Binding a phenylalanine-centred site on a DUF393 domain-containing protein

The most distinctive residue of this site is a phenylalanine on a helix of the target, a DUF393 domain-containing protein from Rhodospirillales. It offers a flat aromatic face, but arginine and glutamate side chains lie close to it in the sequence, so a binder has to satisfy grease and charge within a short distance. The binder discussed here is a minibinder of 64 residues that meets the site with two helices. All structures and outcomes below are computed; nothing has been measured, and no statement about binding is an experimental finding.

Target sequence: MPEQADRLTVFFDGQCPLCKREISFYQRCRGGDQIAWVDVADWHAHRQVAGLTKQAALARFHVRTTDGKLYNGGQAFAQLWMALPAFRPLGLLGKISAIAWLLDKAYDRFLVLRPVIQRFFR

Starting binder sequence: HLYKYIIILLLLYYQYITYYAVEEMRDEERRRRGEEGAEEADEEAERILRDMRMITLTMYIAVL

Backbone model:
């Protein structure tokens, strides 16, 4: 295996209000203490971690599994959910290609609305 | 058309799991803090539920 991590690594944007709230919830879930949570907002501009740039990580949600594979979008959420016992059945469903495709499309639509919705947050 | 039902079902399931996970957190925190800290644990759980409902609503709007 070209690269090993001791834990699932979740790359999130700590300056995104909606993202921060959702990630904070997952961090408190059972199993969340076994995950390496990495706030990409703290990275300097040209930092890369194993090929993942700050720019790419801010554009889409990314998760690296312990075998070194990097997932983005809906597939990244599926990997995260499999690591949280309460969410594991949902994560396993997300391994199905059709479900993964649907999750990814839903995530893309969410990303389009995110800037607008965040304007109405206080 | 067809896939919208699947997404809605997934979102409903996500909401159910979220509620259950927050209730588990509330129960654990109440046990950790005892009766004197129970109100604070309940208030925190309600804040988390509000946050997750707003996120879920945003997802429903984005999909529908």
């Amino acid at each position: 295996m070209p690269e090993q991590a001791d834990r699932l690594t979740v790359f999130f944007d700590g300056q995104c209000p909606l993202c921060k709230r959702e990630i904070s919830f997952y961090q408190r879930c059972r199993g969340g203490d076994q995950i390496a949570w990495v706030d990409v907002a703290d990275w300097h501009a040209h930092r890369q971690v194993a090929g993942l740039t700050k720019q790419a990580a801010l554009a889409r949600f990314h998760v690296r599994t312990t075998d070194g594979k990097l997932y983005n979008g809906g597939q990244a959420f599926a990997q995260l959910w499999m690591a949280l016992p309460a969410f594991r059945p949902l994560g396993l469903l997300g391994k199905i290609s059709a479900i993964a495709w649907l999750l990814d499309k839903a995530y893309d639509r969410f990303l389009v609305l995110r800037p607008v919705i965040q304007r109405f947050f206080r | 058309h067809l896939y919208k039902y699947i997404i809605i079902l997934l979102l409903l399931y996500y909401q159910y799991i979220t509620y259950y996970a927050v209730e588990e957190m509330r129960d654990e925190e109440r046990r950790r803090r005892g009766e004197e800290g129970a109100e604070e644990a309940d208030e925190e759980a309600e804040r988390i539920l509000r946050d997750m409902r707003m996120i879920t609503l945003t997802m429903y709007i984005a999909v529908l």

The phenylalanine is target Phe25. In the starting model it is surrounded by binder residues Thr18, Ala21, Val22 and Met25 from helix 1, and Ile48 and Met52 from helix 2. Around it lie target Arg21, Glu22 and Arg28. Further along, helix 1 of the binder runs over target Trp81, Phe87 and Leu90 towards Leu102, while the end of helix 2 reaches target Phe110, Leu113 and Ile117. Each step below changes the current lead, which at first is the starting binder.

Step 1 combines three mutations on binder helix 1: Ile6Leu, Val22Ala and Glu28Pro. Together they are disfavored by the calculation, and the current lead stays as it is. Before the change, Ile6 touches target Leu102, Val22 lies against target Phe25, and Glu28 forms a salt bridge with target Arg30. Afterwards the model gives no reliable placement for any of the three. Proline is a poor fit inside a helix, which may contribute, but the step cannot separate its effect from the other two.

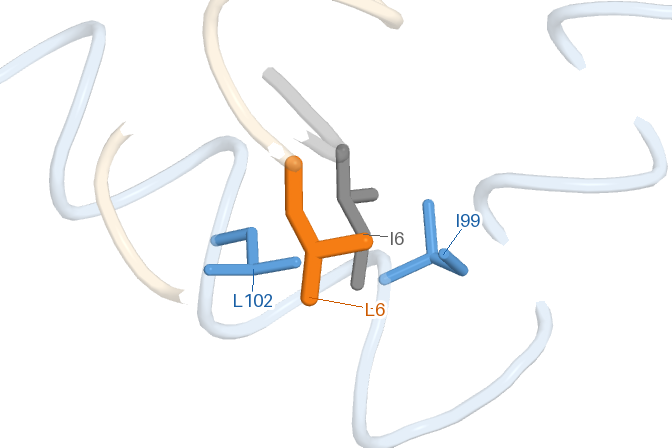
Close-up of Ile6Leu with target Ile99 and Leu102; the old side chain is gray, the new one orange and the target's residues blue. In every panel, a dashed line is a polar contact in that particular model; the text counts only contacts that most of the models share.

Step 2 makes one mutation near the start of binder helix 1, Tyr3Glu. The mutant outperforms the current lead in silico and replaces it, so Glu3 is carried forward. Tyr3 rests against target Leu102, and Glu3 still does. An acidic side chain is not an obvious partner for a leucine, and the unchanged contact does not explain the gain.

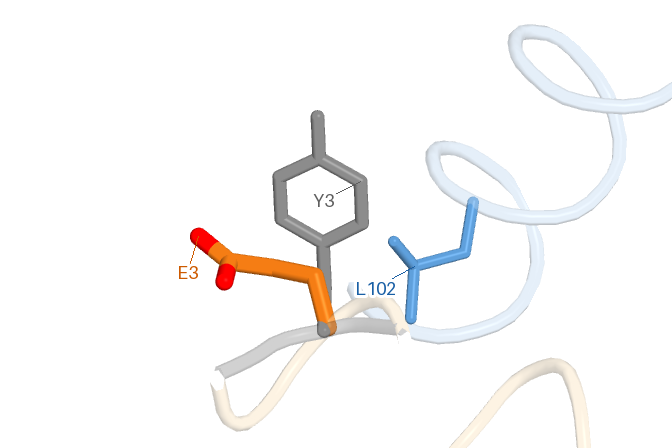
Close-up of Tyr3Glu with target Leu102.

Step 3 tests Ala62Glu, near the end of binder helix 2. It is inferior by the score, and Ala62 is kept. Both side chains touch target Arg109 and Leu113, and Glu62 adds a salt bridge with Arg109, as opposite charges would suggest. Elsewhere, though, Tyr14 loses its hydrogen bond to target Glu22, Met25 leaves target Cys29 and Met54 leaves target Phe121, while Ile55 gains target Leu18. Perhaps the new charge pair does not make up for these losses.

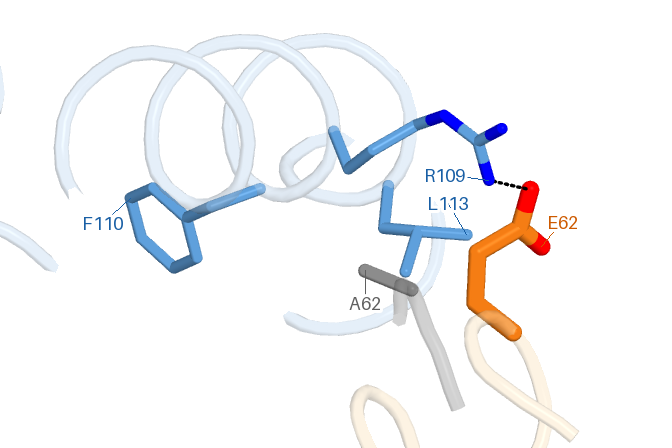
Close-up of Ala62Glu with target Arg109, Phe110 and Leu113.

Step 4 replaces an aromatic residue in the middle of binder helix 1: Tyr14Lys. This mutation is predicted to stabilize the complex, and Lys14 enters the current lead. Tyr14 hydrogen-bonds to target Glu22 and Tyr26 and lies against target Trp81, Phe87 and Leu90. Lys14 gives up Tyr26 and Phe87 but keeps Trp81 and Leu90, and it forms a salt bridge with Glu22. A likely reason for the gain is that a positive charge suits the acidic Glu22, while the lysine's long carbon chain can still lie along the greasy neighbours.

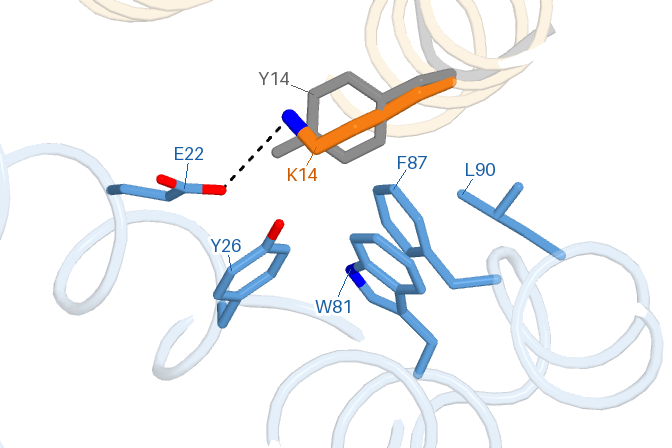
Close-up of Tyr14Lys with target Glu22, Tyr26, Trp81, Phe87 and Leu90.

Step 5 introduces a polar side chain on binder helix 2 with Ile48Thr. The calculation sees practically no difference, so the current lead keeps Ile48. Both residues touch target Phe25, and Thr48 adds a hydrogen bond to target Arg28. At the same time Glu44 loses its salt bridge with that same arginine, and the backbone of Ala62 loses its hydrogen bond to target Arg109. Gains and losses may roughly cancel.

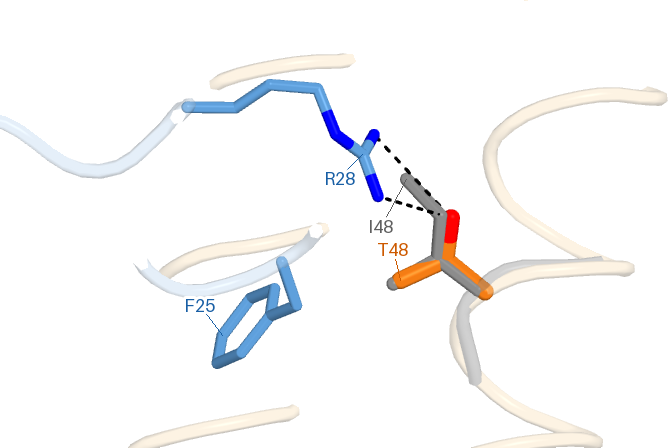
Close-up of Ile48Thr with target Phe25 and Arg28.

Step 6 brings four mutations at once: Ile6Leu and Lys14Glu on binder helix 1, with Ile61Thr and Ala62Met on helix 2. The predicted effect is strongly negative, and none is kept. In the current lead, Ile6 touches target Leu102, Lys14 pairs with target Glu22, Ile61 covers target Leu113, and Ala62 sits on target Arg109 and Leu113. The model no longer places any of the four new residues with confidence. Glu14 would bring a negative charge towards the negative Glu22, a plausible source of trouble, but the other three changes could matter as much.

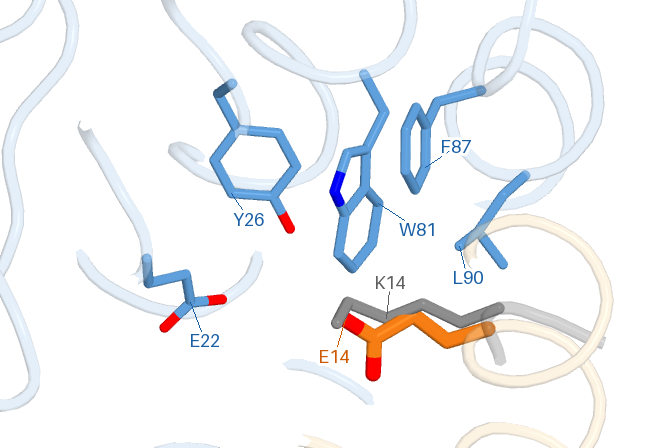
Close-up of Lys14Glu with target Glu22, Tyr26, Trp81, Phe87 and Leu90.

Step 7 changes a single residue facing the central phenylalanine, Thr18Val on binder helix 1. By the score it is level with the current lead, which therefore keeps Thr18. The threonine touches target Phe25; the valine does too and also reaches target Phe87. The two side chains are similar in size, which may be why the exchange of a hydroxyl for a methyl group costs nothing and, taken alone, earns nothing.

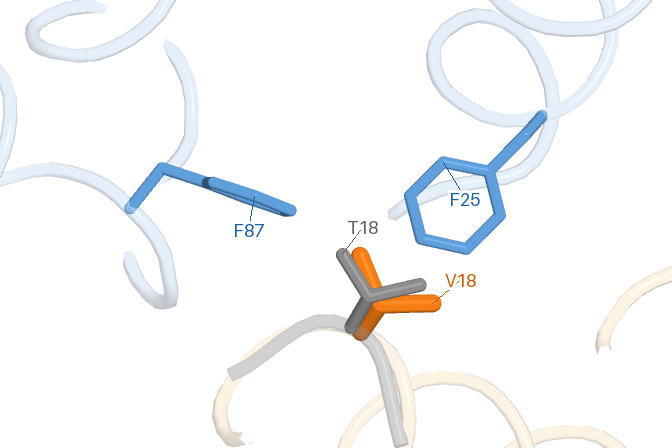
Close-up of Thr18Val with target Phe25 and Phe87.

Step 8 returns to the end of binder helix 2 with Ala62Tyr. The mutant underperforms in silico by a wide margin, and Ala62 stays. The small alanine touches target Arg109 and Leu113, and its backbone hydrogen-bonds to Arg109. Tyr62 retains only Leu113. Nearby contacts rearrange as well: Asp51 leaves target Arg21, Ile55 leaves target Glu22 and Thr58 leaves target Phe110, with both Asp51 and Ile55 now touching target Phe121. The likely reason is size, since a bulky ring appears to disturb a place that holds a very small side chain.

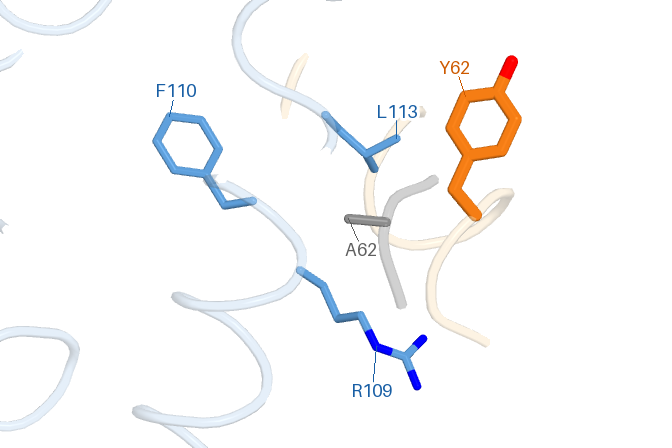
Close-up of Ala62Tyr with target Arg109, Phe110 and Leu113.

Step 9 joins Lys14Leu on binder helix 1 with two mutations at the far end of the chain, Val63Gln and Leu64Gln. The trio is heavily disfavored by the calculation and is dropped. Leu14 recovers target Phe87 and keeps Trp81 and Leu90, but the salt bridge with target Glu22 is gone. Val63 rests on target Ala106, whereas Gln63 only grazes target Arg109; residue 64 has little contact in either form. Glu3 and Ile7 also lose target Leu102, and Tyr13 loses target Pro89. Leaving Glu22 without its charged partner may hurt, though the blame cannot be assigned to one mutation.

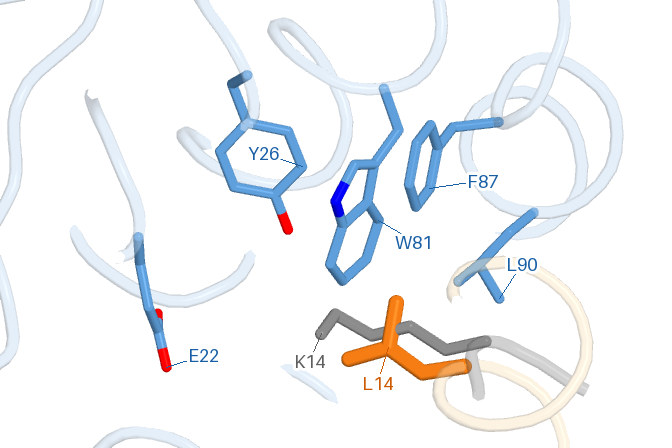
Close-up of Lys14Leu with target Glu22, Tyr26, Trp81, Phe87 and Leu90.

Step 10 combines Thr18Val on binder helix 1, Ile48Thr on helix 2 and Leu64Gln in the loop at the chain's end. As a set they are superior by the score, and all three join the current lead. Val18 again spans target Phe25 and Phe87, and Thr48 again touches Phe25 and hydrogen-bonds to target Arg28. Gln64 has no lasting contact with the target, where Leu64 only skimmed Arg109. The backbone hydrogen bond from Ala62 to Arg109 is lost. Since the first two mutations were each neutral alone, the gain may come from the combination or from Leu64Gln, and the contacts do not settle which.

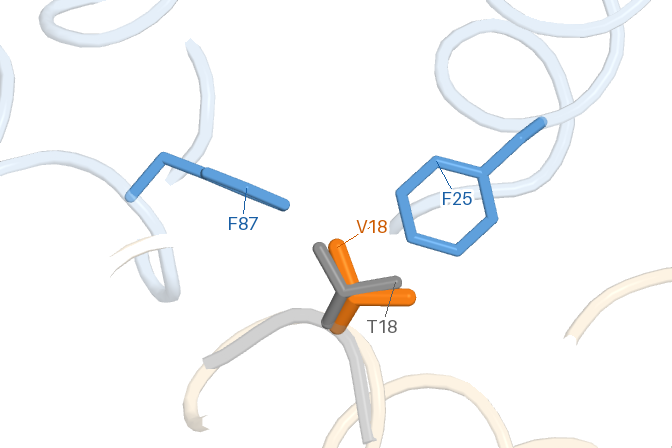
Close-up of Thr18Val with target Phe25 and Phe87.

Step 11 changes four residues: Ile17Leu, Glu23Leu and Glu24Arg on binder helix 1, and Thr58Val on helix 2. The set is predicted to stabilize the complex relative to the current lead, and all four are carried forward. Leu17 keeps target Phe87 but leaves Ala86. Residue 23 has no steady target contact before or after. Glu24 forms a salt bridge with target Arg30, while Arg24 places a like charge near it, which looks unhelpful on its own. Val58 keeps target Phe110 and Ile117, gains Leu18 and loses Leu113. Leu10 and Tyr13 also pick up target Ile99 and Leu93. The greasier Val58 suits its hydrophobic surroundings, but its share of the gain is not isolated.

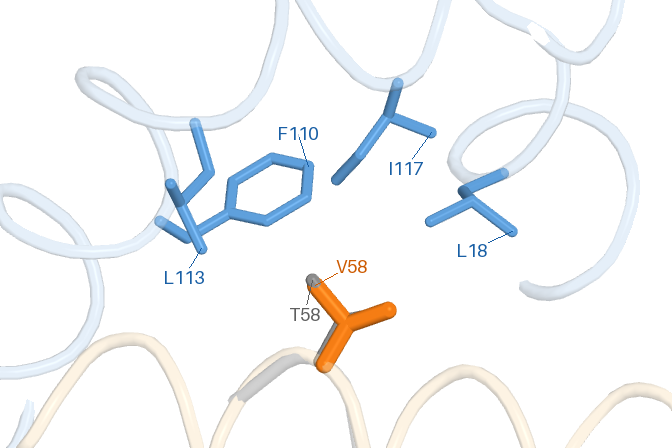
Close-up of Thr58Val with target Leu18, Phe110, Leu113 and Ile117.

Step 12 places an acid in the middle of binder helix 1 through Leu17Asp. This is predicted to destabilize the complex severely, and Leu17 remains. The leucine lies against target Phe87; the aspartate has no dependable placement in the model. With only this residue changed, the inference is fairly direct: a negative charge is poorly suited to a greasy aromatic surface.

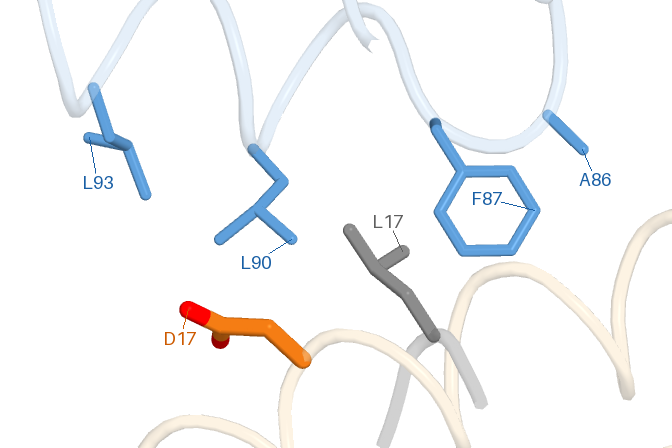
Close-up of Leu17Asp with target Ala86, Phe87, Leu90 and Leu93.

Step 13 lengthens a side chain on binder helix 2 by one carbon, Val58Ile. Its score is about equal to that of the current lead, and Val58 is retained. Both residues touch target Leu18, Phe110 and Ile117, while neighbouring Ile55 loses its contact with Leu18. The two side chains are alike in chemistry and close in size, which fits the flat result.

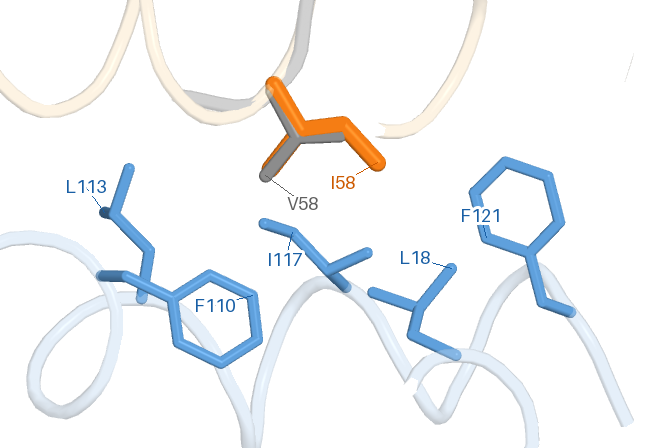
Close-up of Val58Ile with target Leu18, Phe110, Leu113, Ile117 and Phe121.

Step 14 joins Leu10Asn and Lys14Phe on binder helix 1 with Met59Trp on helix 2. The trio is far inferior by the score, and nothing is carried forward. Asn10 gives up target Ile99 for faint contact with Leu90 and Leu93. Phe14 regains target Phe87 beside Trp81 and Leu90 but loses the salt bridge with Glu22. Trp59 keeps target Ala106 and Phe110 and adds Tyr107. More aromatic contact does not rescue the set; the lost charge pair and the polar Asn10 are both possible causes.

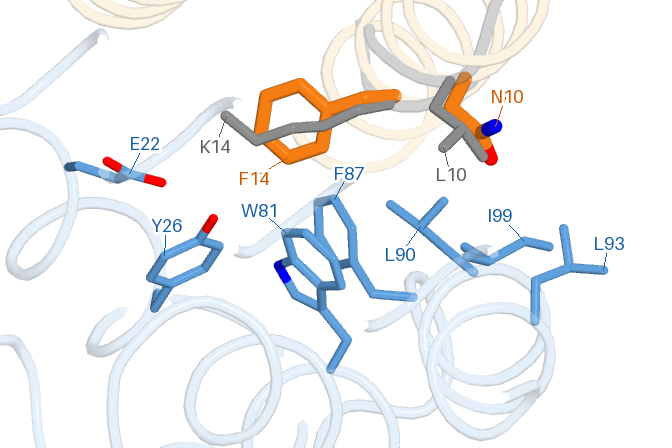
Close-up of Lys14Phe and Leu10Asn with target Glu22, Tyr26, Trp81, Phe87, Leu90, Leu93 and Ile99.

Step 15 restores the earlier residue on binder helix 2 with Thr48Ile. The calculation favors neither version, and Thr48 stays. Ile48 keeps target Phe25 but gives up the hydrogen bond to target Arg28. In return, Glu44 regains its salt bridge with Arg28 and Met25 touches target Cys29 again. One polar contact with the arginine seems to stand in for another.

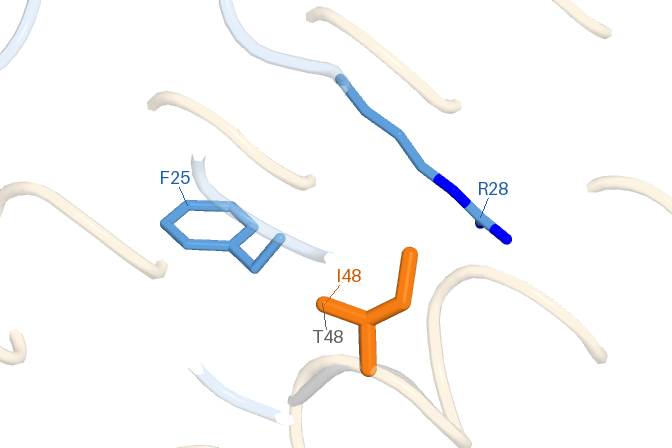
Close-up of Thr48Ile with target Phe25 and Arg28.

Step 16 combines Glu3Arg on binder helix 1 with Val58Ile and Ala62Thr on helix 2. The predicted effect is strongly negative, and the current lead is unchanged. Arg3 keeps target Leu102 but loses Trp101. Ile58 holds the same contacts as Val58, and that exchange was neutral alone. Thr62 still touches target Arg109, but it trades Leu113 for Phe110 and loses the backbone hydrogen bond to Arg109. Suspicion therefore falls on Glu3Arg, Ala62Thr or their combination, without a way to choose between them.

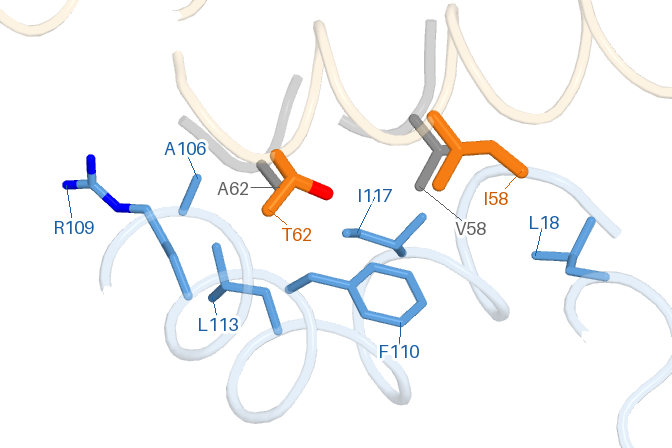
Close-up of Val58Ile and Ala62Thr with target Leu18, Ala106, Arg109, Phe110, Leu113 and Ile117.

The best design overall is the lead that came out of step 11. It is far superior to the starting binder by the score, and its interface is modelled with confidence. It carries Tyr3Glu, Tyr14Lys, Ile17Leu, Thr18Val, Glu23Leu, Glu24Arg, Ile48Thr, Thr58Val and Leu64Gln.

Best binder sequence: HLEKYIIILLLLYKQYLVYYAVLRMRDEERRRRGEEGAEEADEEAERTLRDMRMITLVMYIAVQ

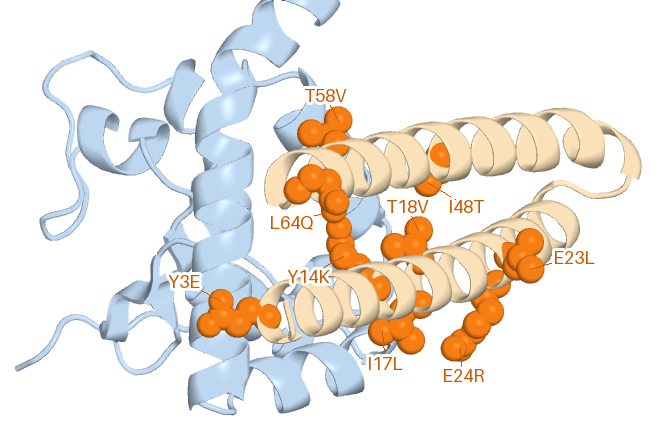
The whole complex, with the target in pale blue, the binder in pale orange and the side chains that differ from the starting binder as orange spheres.

What does this target want from a binder? Around target Phe25, the predictions favor a compact cover from binder positions 18, 22, 25, 48 and 52. Valine and threonine score alike at 18, as do isoleucine and threonine at 48, so contact with the ring seems to matter more than the exact side chain. Next to it, position 14 is best served by lysine, which pairs with target Glu22 and lies along Trp81 and Leu90. Glutamate, leucine and phenylalanine there appear only in losing combinations, so the case against each is suggestive. Asp51, never varied, pairs with target Arg21 in the best model.

Position 17 calls for a greasy side chain against target Phe87, and aspartate is to be avoided. Position 58 accepts valine or isoleucine equally among target Leu18, Phe110 and Ile117. Position 62 should stay alanine: glutamate and tyrosine each lose alone, and methionine and threonine lose in company. At position 3, glutamate is predicted to be better than tyrosine for reasons the contacts do not show, while arginine has been tried only in a losing set. Greasy residues at 6, 7, 10 and 13 extend the contact towards target Leu90, Ile99 and Leu102, and replacements at 6 and 10 have appeared only in losing mixtures. Arg24 belongs to a winning set, but its closeness to target Arg30 is no reason to seek like charges. Overall, the predictions favor hydrophobic cover with a few well-paired charges, and an added contact is no guarantee of a better design.